The target is a bacterial MarR family winged helix-turn-helix transcriptional regulator.

Target sequence: MECDIDMLERINEGLRLIHKKQELILDKVLTPYEITSLQFRIIFKVHKYGAIRVSQLAHKVDVLPSSLTRMVDHLVKNELLQRGYDKEDRRAVVIELTEKGNEVFTQVMDVYIQTASQYNLEDMESGVVTFMDFMKKLDGTMEELHPEKTT

Starting antibody Fv, numbered sequentially along each chain: VH: QVQLVQSGAEVKKPGASVKVSCRASGYTSTNIAVSWVRQAPGQGLEWMGWIGLLSLNPDYSQKLQGRVTMTTDTSTNTVYMELRTLQSDDTAVYYCARHAPWLLAFLYYDDMDVWGQGTTVTVSS VL: DVVMTQSPLSLPVTLGQPASISCRSSQSFRHRYGKRHLNWFQQGPGQSPRRLIYKASNRASGVPDRFSGSGSGTDFTLKISRVEAEDVGVYYCMQSLRFPYTFGGGTKVEIK

Folding the sequences together gives this model.
């Protein structure tokens, strides 16, 4: 494999920039709702799972439990989420969307999907998948060519 | 052309466990997920859960929570599904099915676009 | 859980005639985002399922244009404009909007 580190760095930077631009689009869509993109990811996961224990939610959104608690507190205060107790274990706190939270989720997702369609992001996804598969092939080739050196 | 190839048929006794493998071959992204879906004889399809190929955090159907474990081996692009404490009503064909992510935004998947050939598991005394 | 209800459960059809299969969900697939999670699968006798329709109305690769999907909200329809012999099998709708993912009960299409 003849790929240099500068080329790999440029490819990775391009992927990071694509991701960052998608987050900026979502942040702009979220402005009227006064929630951050990370808080919206919480709403998204709660929508997907339904009522979910706080400990499970922390794992699913890949954030520290303390950070999750603060973000959930804000979303509950804004009436987008509500807390309850698990039916089978009253010591376990569960989180679920309110009706207002479901309405916000639907509105945000519709605007985001319409915005993404305008930029033809599906073509971009195909290109990114192609780059990820190329990177996997490069990793395999680099392992085959990598000498077992101790120096 | 992604293909999903599953392990062979199994005959088990009640109380035993079964572990079915599903290997992805051909062109594949490392950021995919695999569902397991079962079909009892003469019955419809039942989703069991899913796991990402790079993920350590599967999602299971609540009905099967506690009896099912899904794992991955990224060196072989293989997903495993283990179902424990088998009973006769677990007799079914078990399928794996691929989900490919749509956009890097993590918001939804291109669901179950490729299916494995199925693995028959028979549970009888 | 989101319940997906298909009708009819059995659909005998004459070759060359149209067929229509209904799928109704217990929860609304509102707007653009929701209906992107409605899929249709075909399972021929003794075969694995294969995807026919995704995002409610998009034909999967290799699926003949006699198959079409439509609908929104809670009501979705799969249509076959002219049934052919190879269309025999069981058809399932499936939702991936919320966990657990759920399938309809299936519609068995047969040639009479």
């Amino acid at each position: 494999m003849e790929c240099d580190i500068d080329m790999l760095e440029r490819i990775n930077e391009g992927l990071r920039l694509i991701h960052k631009k998608q987050e900026l689009i979502l942040d702009k869509v979220l402005t009227p709702y006064e929630i951050t993109s990370l808080q919206f990811r919480i709403i998204f996961k709660v929508h997907k799972y339904g009522a979910i224990r706080v400990s499970q939610l922390a794992h699913k959104v890949d954030v520290l439990p303390s950070s999750l608690t603060r973000m959930v507190d804000h979303l509950v205060k804004n009436e987008l989420l509500q807390r309850g107790y698990d039916k089978e274990d009253r010591r376990a706190v569960v989180i679920e969307l309110t009706e207002k939270g479901n309405e916000v989720f639907t509105q945000v997702m519709d605007v985001y999907i319409q915005t993404a369609s305008q930029y033809n992001l599906e073509d971009m996804e195909s290109g990114v998948v192609t780059f990820m598969d190329f990177m996997k092939k490069l990793d395999g080739t680099m392992e085959e060519l990598h000498p077992e050196k101790t120096t | 052309q992604v293909q999903l190839v599953q392990s062979g048929a199994e005959v088990k006794k009640p109380g035993a466990s079964v572990k079915v493998s599903c290997r992805a071959s051909g062109y594949t992204s490392t950021n995919i997920a695999v569902s397991w879906v079962r079909q009892a004889p003469g019955q419809g399809l039942e989703w069991m859960g899913w796991i990402g190929l790079l993920s350590l955090n599967p999602d299971y159907s609540q009905k099967l929570q506690g009896r099912v474990t899904m794992t991955t081996d990224t060196s072989t692009n293989t997903v495993y599904m283990e179902l424990r404490t088998l009973q006769s009503d677990d007799t079914a064909v078990y399928y794996c099915a691929r989900h490919a992510p749509w956009l890097l935004a993590f918001l939804y998947y291109d669901d179950m676009d490729v299916w494995g050939q199925g693995t028959t598991v028979t549970v009888s005394s | 859980d989101v319940v997906m209800t298909q009708s009819p459960l059995s659909l005998p059809v004459t070759l060359g005639q149209p067929a229509s299969i209904s799928c109704r969900s217990s929860q609304s697939f509102r707007h653009r985002y929701g209906k992107r999670h409605l899929n249709w699968f075909q399972q021929g006798p003794g075969q694995s399922p294969r995807r026919l329709i995704y995002k409610a109305s998009n034909r999967a690769s290799g699926v003949p244009d006699r198959f079409s999907g439509s609908g929104s909200g809670t009501d979705f329809t799969l249509k076959i404009s002219r049934v052919e012999a190879e269309d025999v099998g069981v058809y399932y709708c499936m939702q991936s909007l919320r966990f657990p993912y759920t399938f309809g009960g299936g519609t068995k299409v047969e040639i009479k």

Nothing here was measured; all structures and outcomes are computed predictions.

The first mutant combined VH D59E and L107E. Asp59 had bonded to target Tyr49 and Lys60, and Leu107 had rested against target Phe44, Met109 and Tyr112. The predicted outcome was no real change in binding, so neither swap was kept. Glu59 preserved the aspartate's contacts, while Glu107 formed a salt bridge to target Lys45, perhaps offsetting the lost packing.

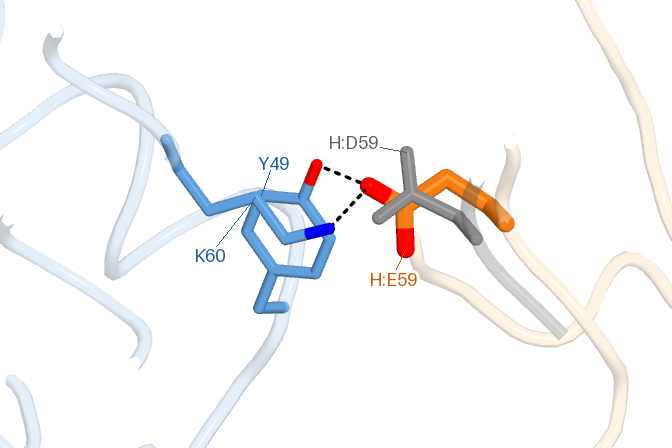
VH D59E beside target Tyr49 and Lys60, with the old side chain gray, the new one orange and target residues blue. The close-ups each come from a single predicted structure, whose polar contacts are dashed; the text follows the consensus of the predictions, so the two can differ.

VH L103R and VL F99P replaced a leucine lying against target Glu125 and a phenylalanine against target Lys48 and Tyr49. Predicted binding came out far weaker than for the starting design. No reliable pose emerged, though proline may have disrupted the backbone hydrogen bond between VL Phe99 and target Lys48.

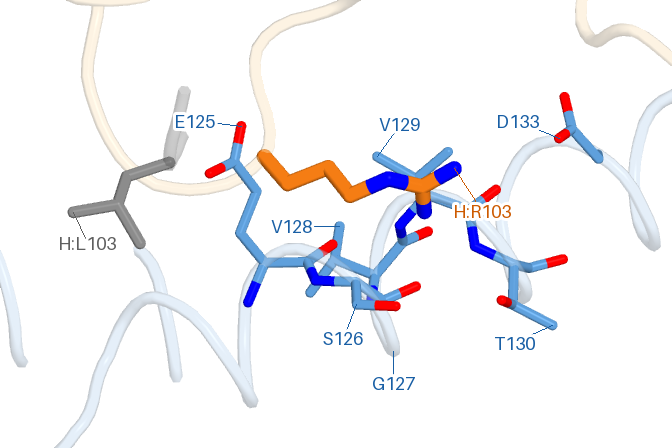
VH L103R overlaid on the earlier pose, near target Glu125 through Thr130.

VH N57E and D59V came with VL H31T and F99K. Asn57 had bonded to target His59 and Lys60, His31 had touched target Thr106 and Asp110, and the other two shared target Tyr49. So edited, the binder was predicted to bind far less strongly. Its placement was too uncertain to blame any one swap.

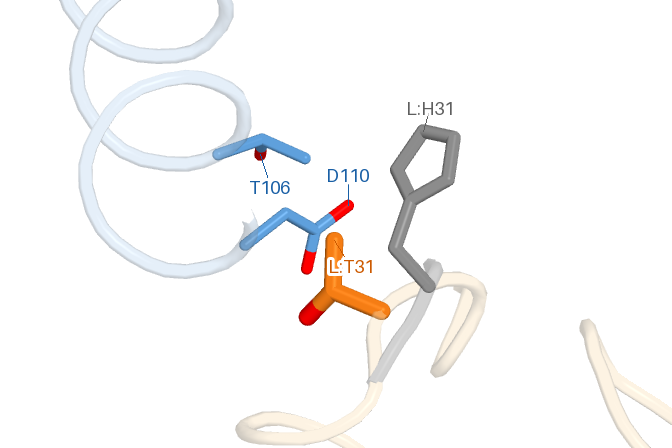
VL H31T overlaid on the earlier pose, near target Thr106 and Asp110.

Next came VH T28V and D59R with VL K55R and R98K. Thr28 and Lys55 had lacked steady contacts, Asp59 had paired with target Lys60, and Arg98 had bonded to target His47 and Asn102. Modelled binding dropped sharply, with no dependable pose. Repulsion between VH Arg59 and target Lys60 was one possible cause.

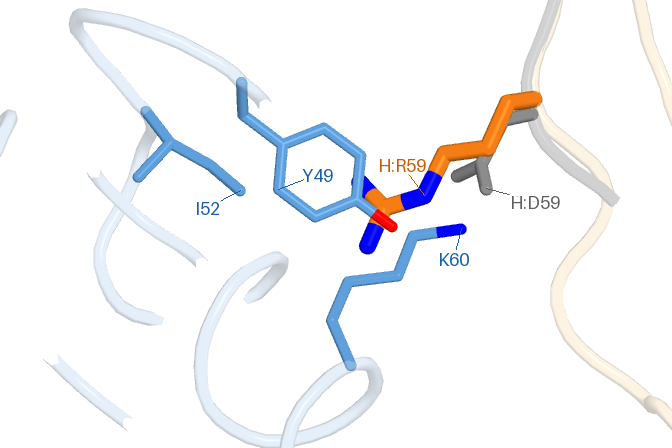
VH D59R overlaid on the earlier pose, near target Tyr49, Ile52 and Lys60.

VL H31G and F99Y altered the histidine against target Thr106 and Asp110 and the ring against target Lys48 and Tyr49. The prediction was favorable, making this the best design so far. Tyr99 kept the ring's packing and backbone bond, while Gly31 only grazed target Asp110. The pose shifted, bringing VH Asp59 to target Lys45 and VL Tyr33 to target His47. Glycine may have let its loop resettle, but neither swap was tested alone.

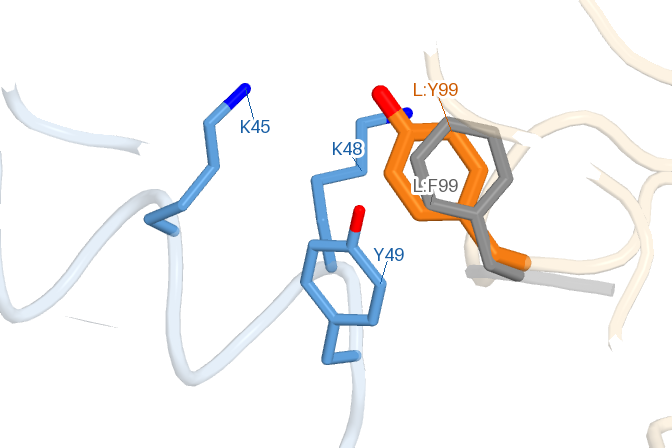
VL F99Y beside target Lys45, Lys48 and Tyr49.

VH D59G and L104G were combined with VL Y33W and K55Y. Asp59 had formed salt bridges with target Lys45 and Lys60, and Lys55 with target Glu122. Leu104 had brushed target Gln22, and Tyr33 had nestled against target His47, Phe105, Met109 and Ile113. The outcome was a predicted loss of binding. Trp33 additionally reached target Phe44 and Gly104 stayed marginal, but the salt bridges vanished, which probably outweighed the added packing.

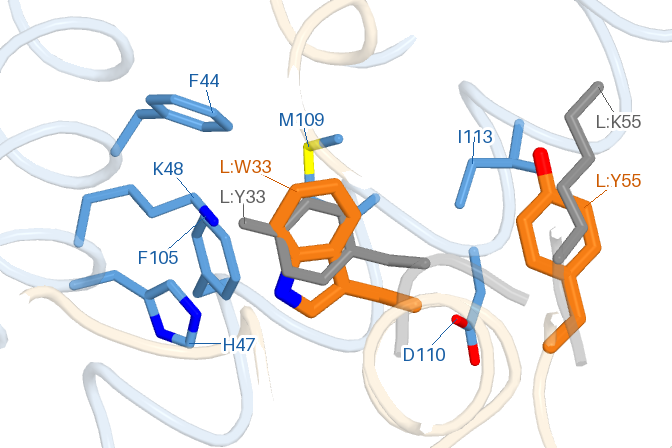
VL Y33W and K55Y with target Phe44, His47, Phe105, Met109 and Ile113.

VH A105I enlarged a residue that only skimmed target His19, Gln22, Glu23 and Tyr112. Computed binding came out about equal to the best design so far, so alanine stayed. Ile105 packed against target Gln22 and Glu23 in a shifted pose, but these polar partners may have offered a hydrophobic group little.

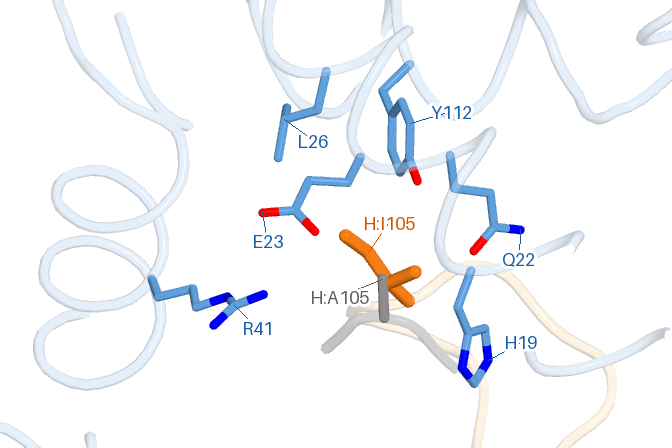
VH A105I among target His19, Gln22, Glu23 and Tyr112.

VH T28V, L104I, F106I and Y108V followed. Thr28 had no steady contact, Leu104 and Tyr108 had grazed target Gln22 and Phe44 respectively, and Phe106 had lain against target Leu26, Phe40, Arg41 and Tyr112. This binder was expected to bind more strongly, and all four swaps were carried forward. Ile104 packed against target His19 and Leu121, its backbone bonding to Gln22. Ile106 met target Met109 and Tyr112, Val108 met target Phe44, and Val28 remained free. Compact branched side chains may have seated CDR-H3 better, though none could be credited individually.

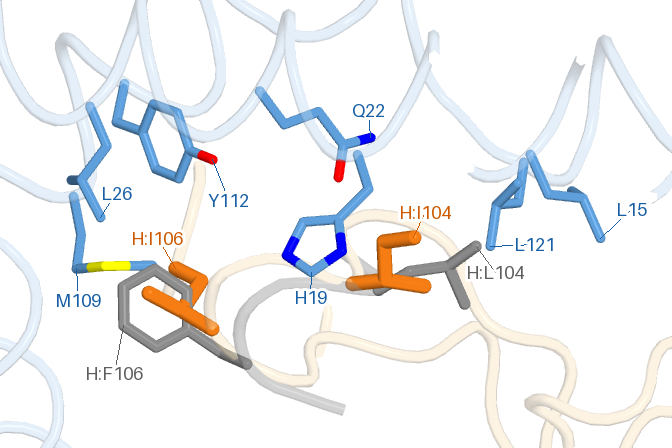
VH F106I and L104I with target His19, Gln22, Met109, Tyr112 and Leu121.

VL Y54R changed a framework residue with no lasting target contact. Modelled binding held steady, and the swap was set aside. Arg54 gained a salt bridge to target Glu122, which perhaps only repaid the cost of taking both charges out of water.

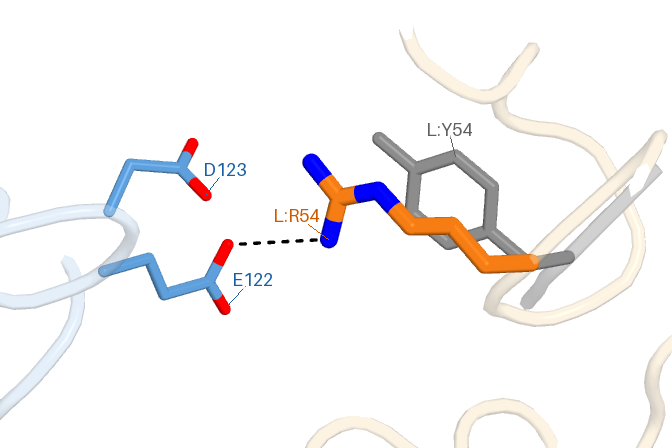
VL Y54R beside target Glu122 and Asp123.

VH I106S removed the isoleucine resting on target Met109 and Tyr112. The predicted effect was neutral, and isoleucine stayed. Ser106 made no stable contact, suggesting that this packing was dispensable.

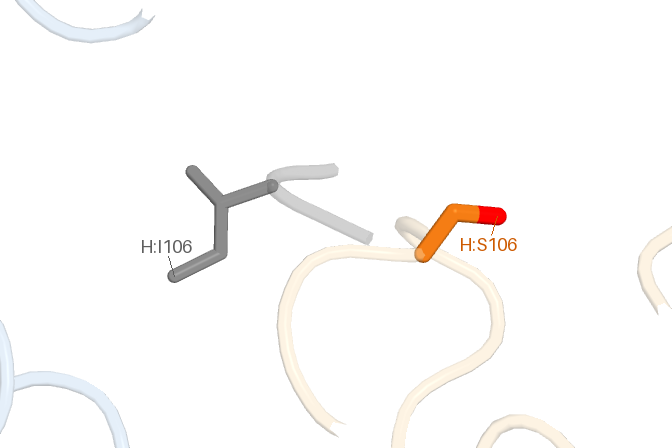
VH I106S with the old binder overlaid on the new pose and no target residue near enough to draw.

VH D59S, L103F and A105L came with VL L97Q. On the target, Asp59 had held Lys45, Tyr49 and Lys60, Leu103 had touched Tyr112, Ala105 had met Gln22 and Glu23, and Leu97 had bonded to His47. The computed outcome was a loss of binding. The pose moved, placing Phe103 on target Tyr119 and Leu105 on target Tyr112, Ile113 and Ala116. Ser59 lacked the salt bridges and Gln97 the backbone bond, losses the new packing apparently could not cover.

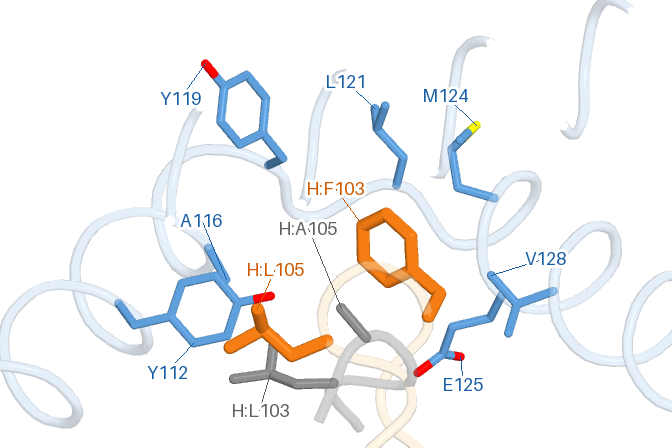
VH L103F and A105L near target Tyr112, Ala116 and Tyr119, with the old binder overlaid on the new pose.

VH L103E, A105S and L107F were tried with VL Y33W. The VH residues had touched target Tyr112, Gln22, Glu23 and, faintly, Phe44, while Tyr33 had occupied the patch around target Phe105. Predicted binding came out weaker than for the best design so far. Trp33 kept that patch but lost the backbone bond to target Asp110. In the shifted pose none of the new VH residues held a contact, a plausible source of the decline.

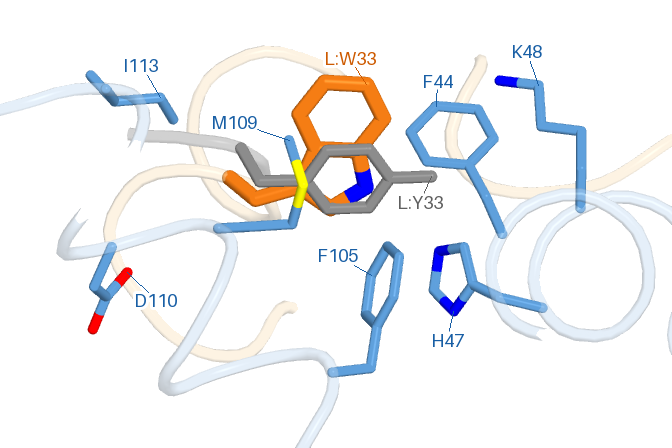
VL Y33W among target Phe44, His47, Phe105, Met109 and Asp110.

VL Y33K replaced the ring that lay against target Phe44, His47, Phe105, Met109 and Ile113. With this swap the binder was predicted to bind more strongly, and it became the best design so far. Lys33 kept the backbone bond to target Asp110, lay along Ile113 and hydrogen-bonded to Gln114. Elsewhere, VH Ser29 gained target Glu125 and VH Leu103 gained target Ile113. Lysine's long stem and polar tip probably suited this mixed surface, and the VH gains may also have helped.

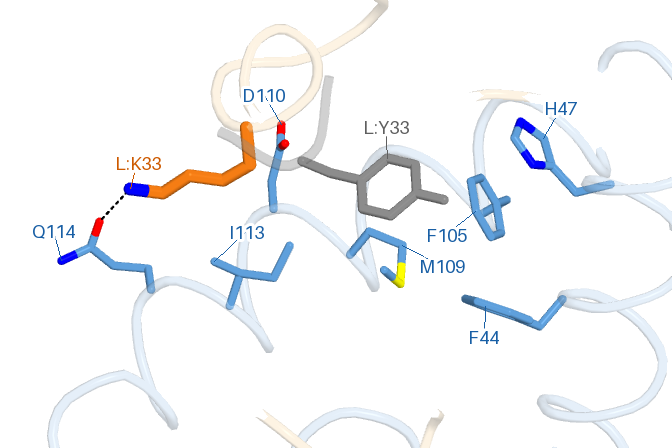
VL Y33K with target Phe105, Asp110, Ile113 and Gln114.

VL R30K and S96T altered an arginine paired with target Glu99 and a serine whose backbone bonded to target Lys48. Modelled binding fell steeply. Thr96 kept its bond, but Lys30 merely brushed target Thr106, and VH Ser29 lost target Glu125. Positive charge alone seemed insufficient without arginine's reach, although threonine may have shared the blame.

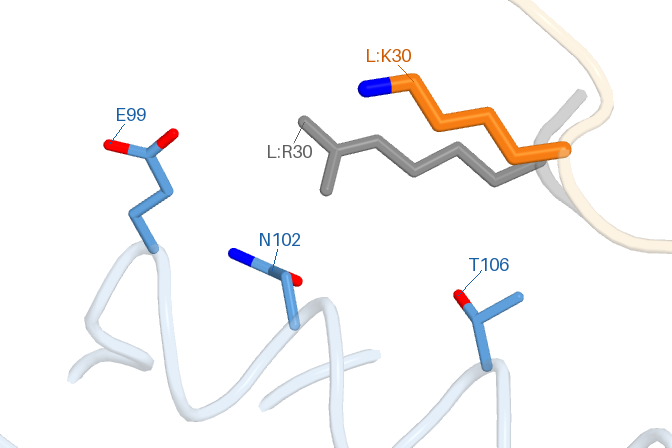
VL R30K near target Glu99, Asn102 and Thr106.

VL Y99D exchanged the ring on target Lys48 and Tyr49 for a short acid. The prediction was strongly unfavorable, with no trustworthy pose. Since phenylalanine and tyrosine both served here, while the proline and lysine mutants also fared badly, aromatic packing was probably what mattered.

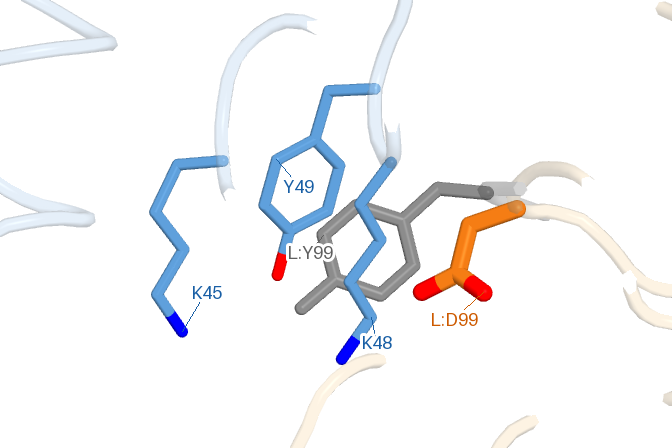
VL Y99D near target Lys45, Lys48 and Tyr49.

VH V28T, S29R and L103P were joined by VL S96F. Val28 had grazed target Glu125 and Ser29 had bonded to it. Leu103 had sat among target Gln22, Tyr112, Ile113, Ala116 and Asn120, and Ser96 had bonded to target Lys48. The outcome was a large predicted loss of binding. Phe96 kept its backbone bond, but Thr28 and Arg29 disengaged, and Pro103 met target Gln22 and Met124 in a shifted pose. Losing the serine's bonds and the leucine's broad packing likely contributed.

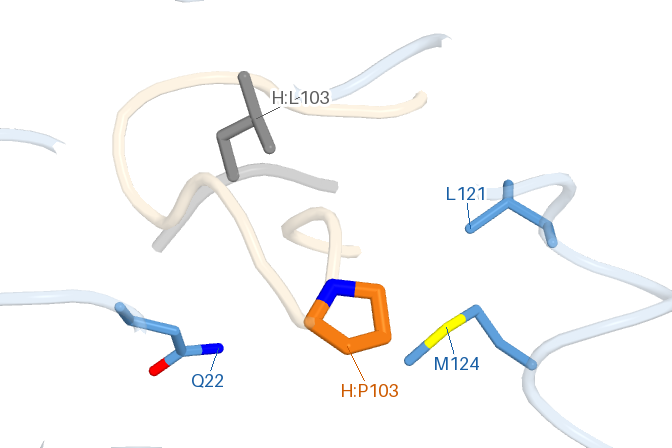
VH L103P near target Gln22, Leu121 and Met124, with the old binder overlaid on the new pose.

VL R30P replaced the arginine bridging to target Glu99. Computed binding came out weaker than for the best design so far. Pro30, like lysine before it, only skimmed target Thr106, supporting the inference that the salt bridge mattered.

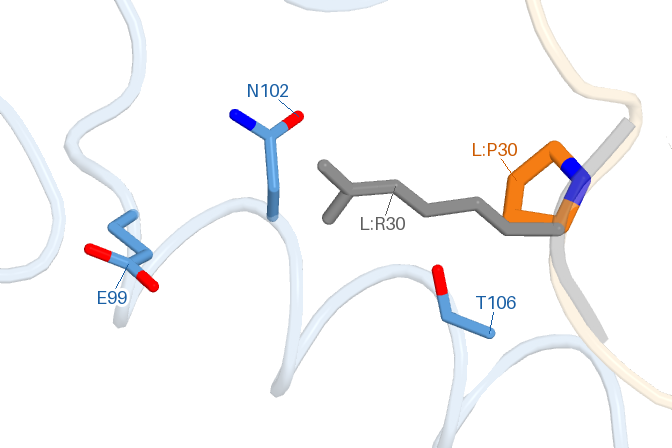
VL R30P near target Glu99, Asn102 and Thr106.

The best design overall carried VH T28V, L104I, F106I and Y108V with VL H31G, Y33K and F99Y. It was predicted to bind far better than the start, through a confidently modelled interface.

Final sequence: VH: QVQLVQSGAEVKKPGASVKVSCRASGYVSTNIAVSWVRQAPGQGLEWMGWIGLLSLNPDYSQKLQGRVTMTTDTSTNTVYMELRTLQSDDTAVYYCARHAPWLIAILVYDDMDVWGQGTTVTVSS VL: DVVMTQSPLSLPVTLGQPASISCRSSQSFRGRKGKRHLNWFQQGPGQSPRRLIYKASNRASGVPDRFSGSGSGTDFTLKISRVEAEDVGVYYCMQSLRYPYTFGGGTKVEIK

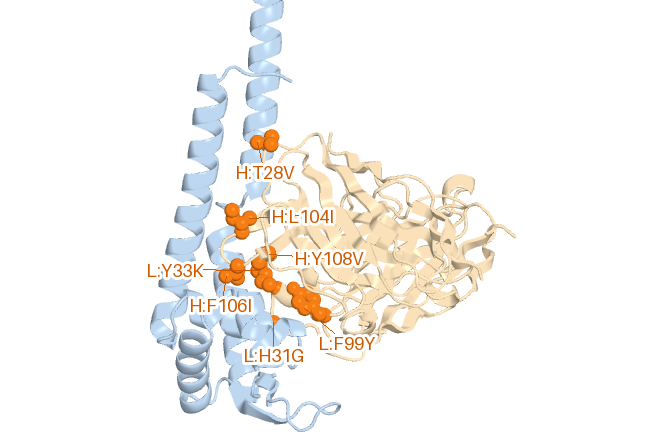
The final complex, with the target pale blue, the binder pale orange and side chains changed from the start as orange spheres.

The predictions favored an aromatic ring at VL 99 against target Lys48 and Tyr49, arginine at VL 30 for target Glu99, and lysine at VL 33 along target Asp110, Ile113 and Gln114. On the weaker evidence of combined swaps, they favored an acid at VH 59 facing the target's lysines, glycine at VL 31, serine at VH 29 for target Glu125, and aliphatic VH Leu103 and Ile104 around target Gln22, Tyr112 and Leu121. They argued against removing the VL 99 ring or VL Arg30, and every mutant that gave up the VH 59 acid or VH Leu103 fared worse. Extra bulk at VH 105 and an added salt bridge from VL 54 brought no predicted gain.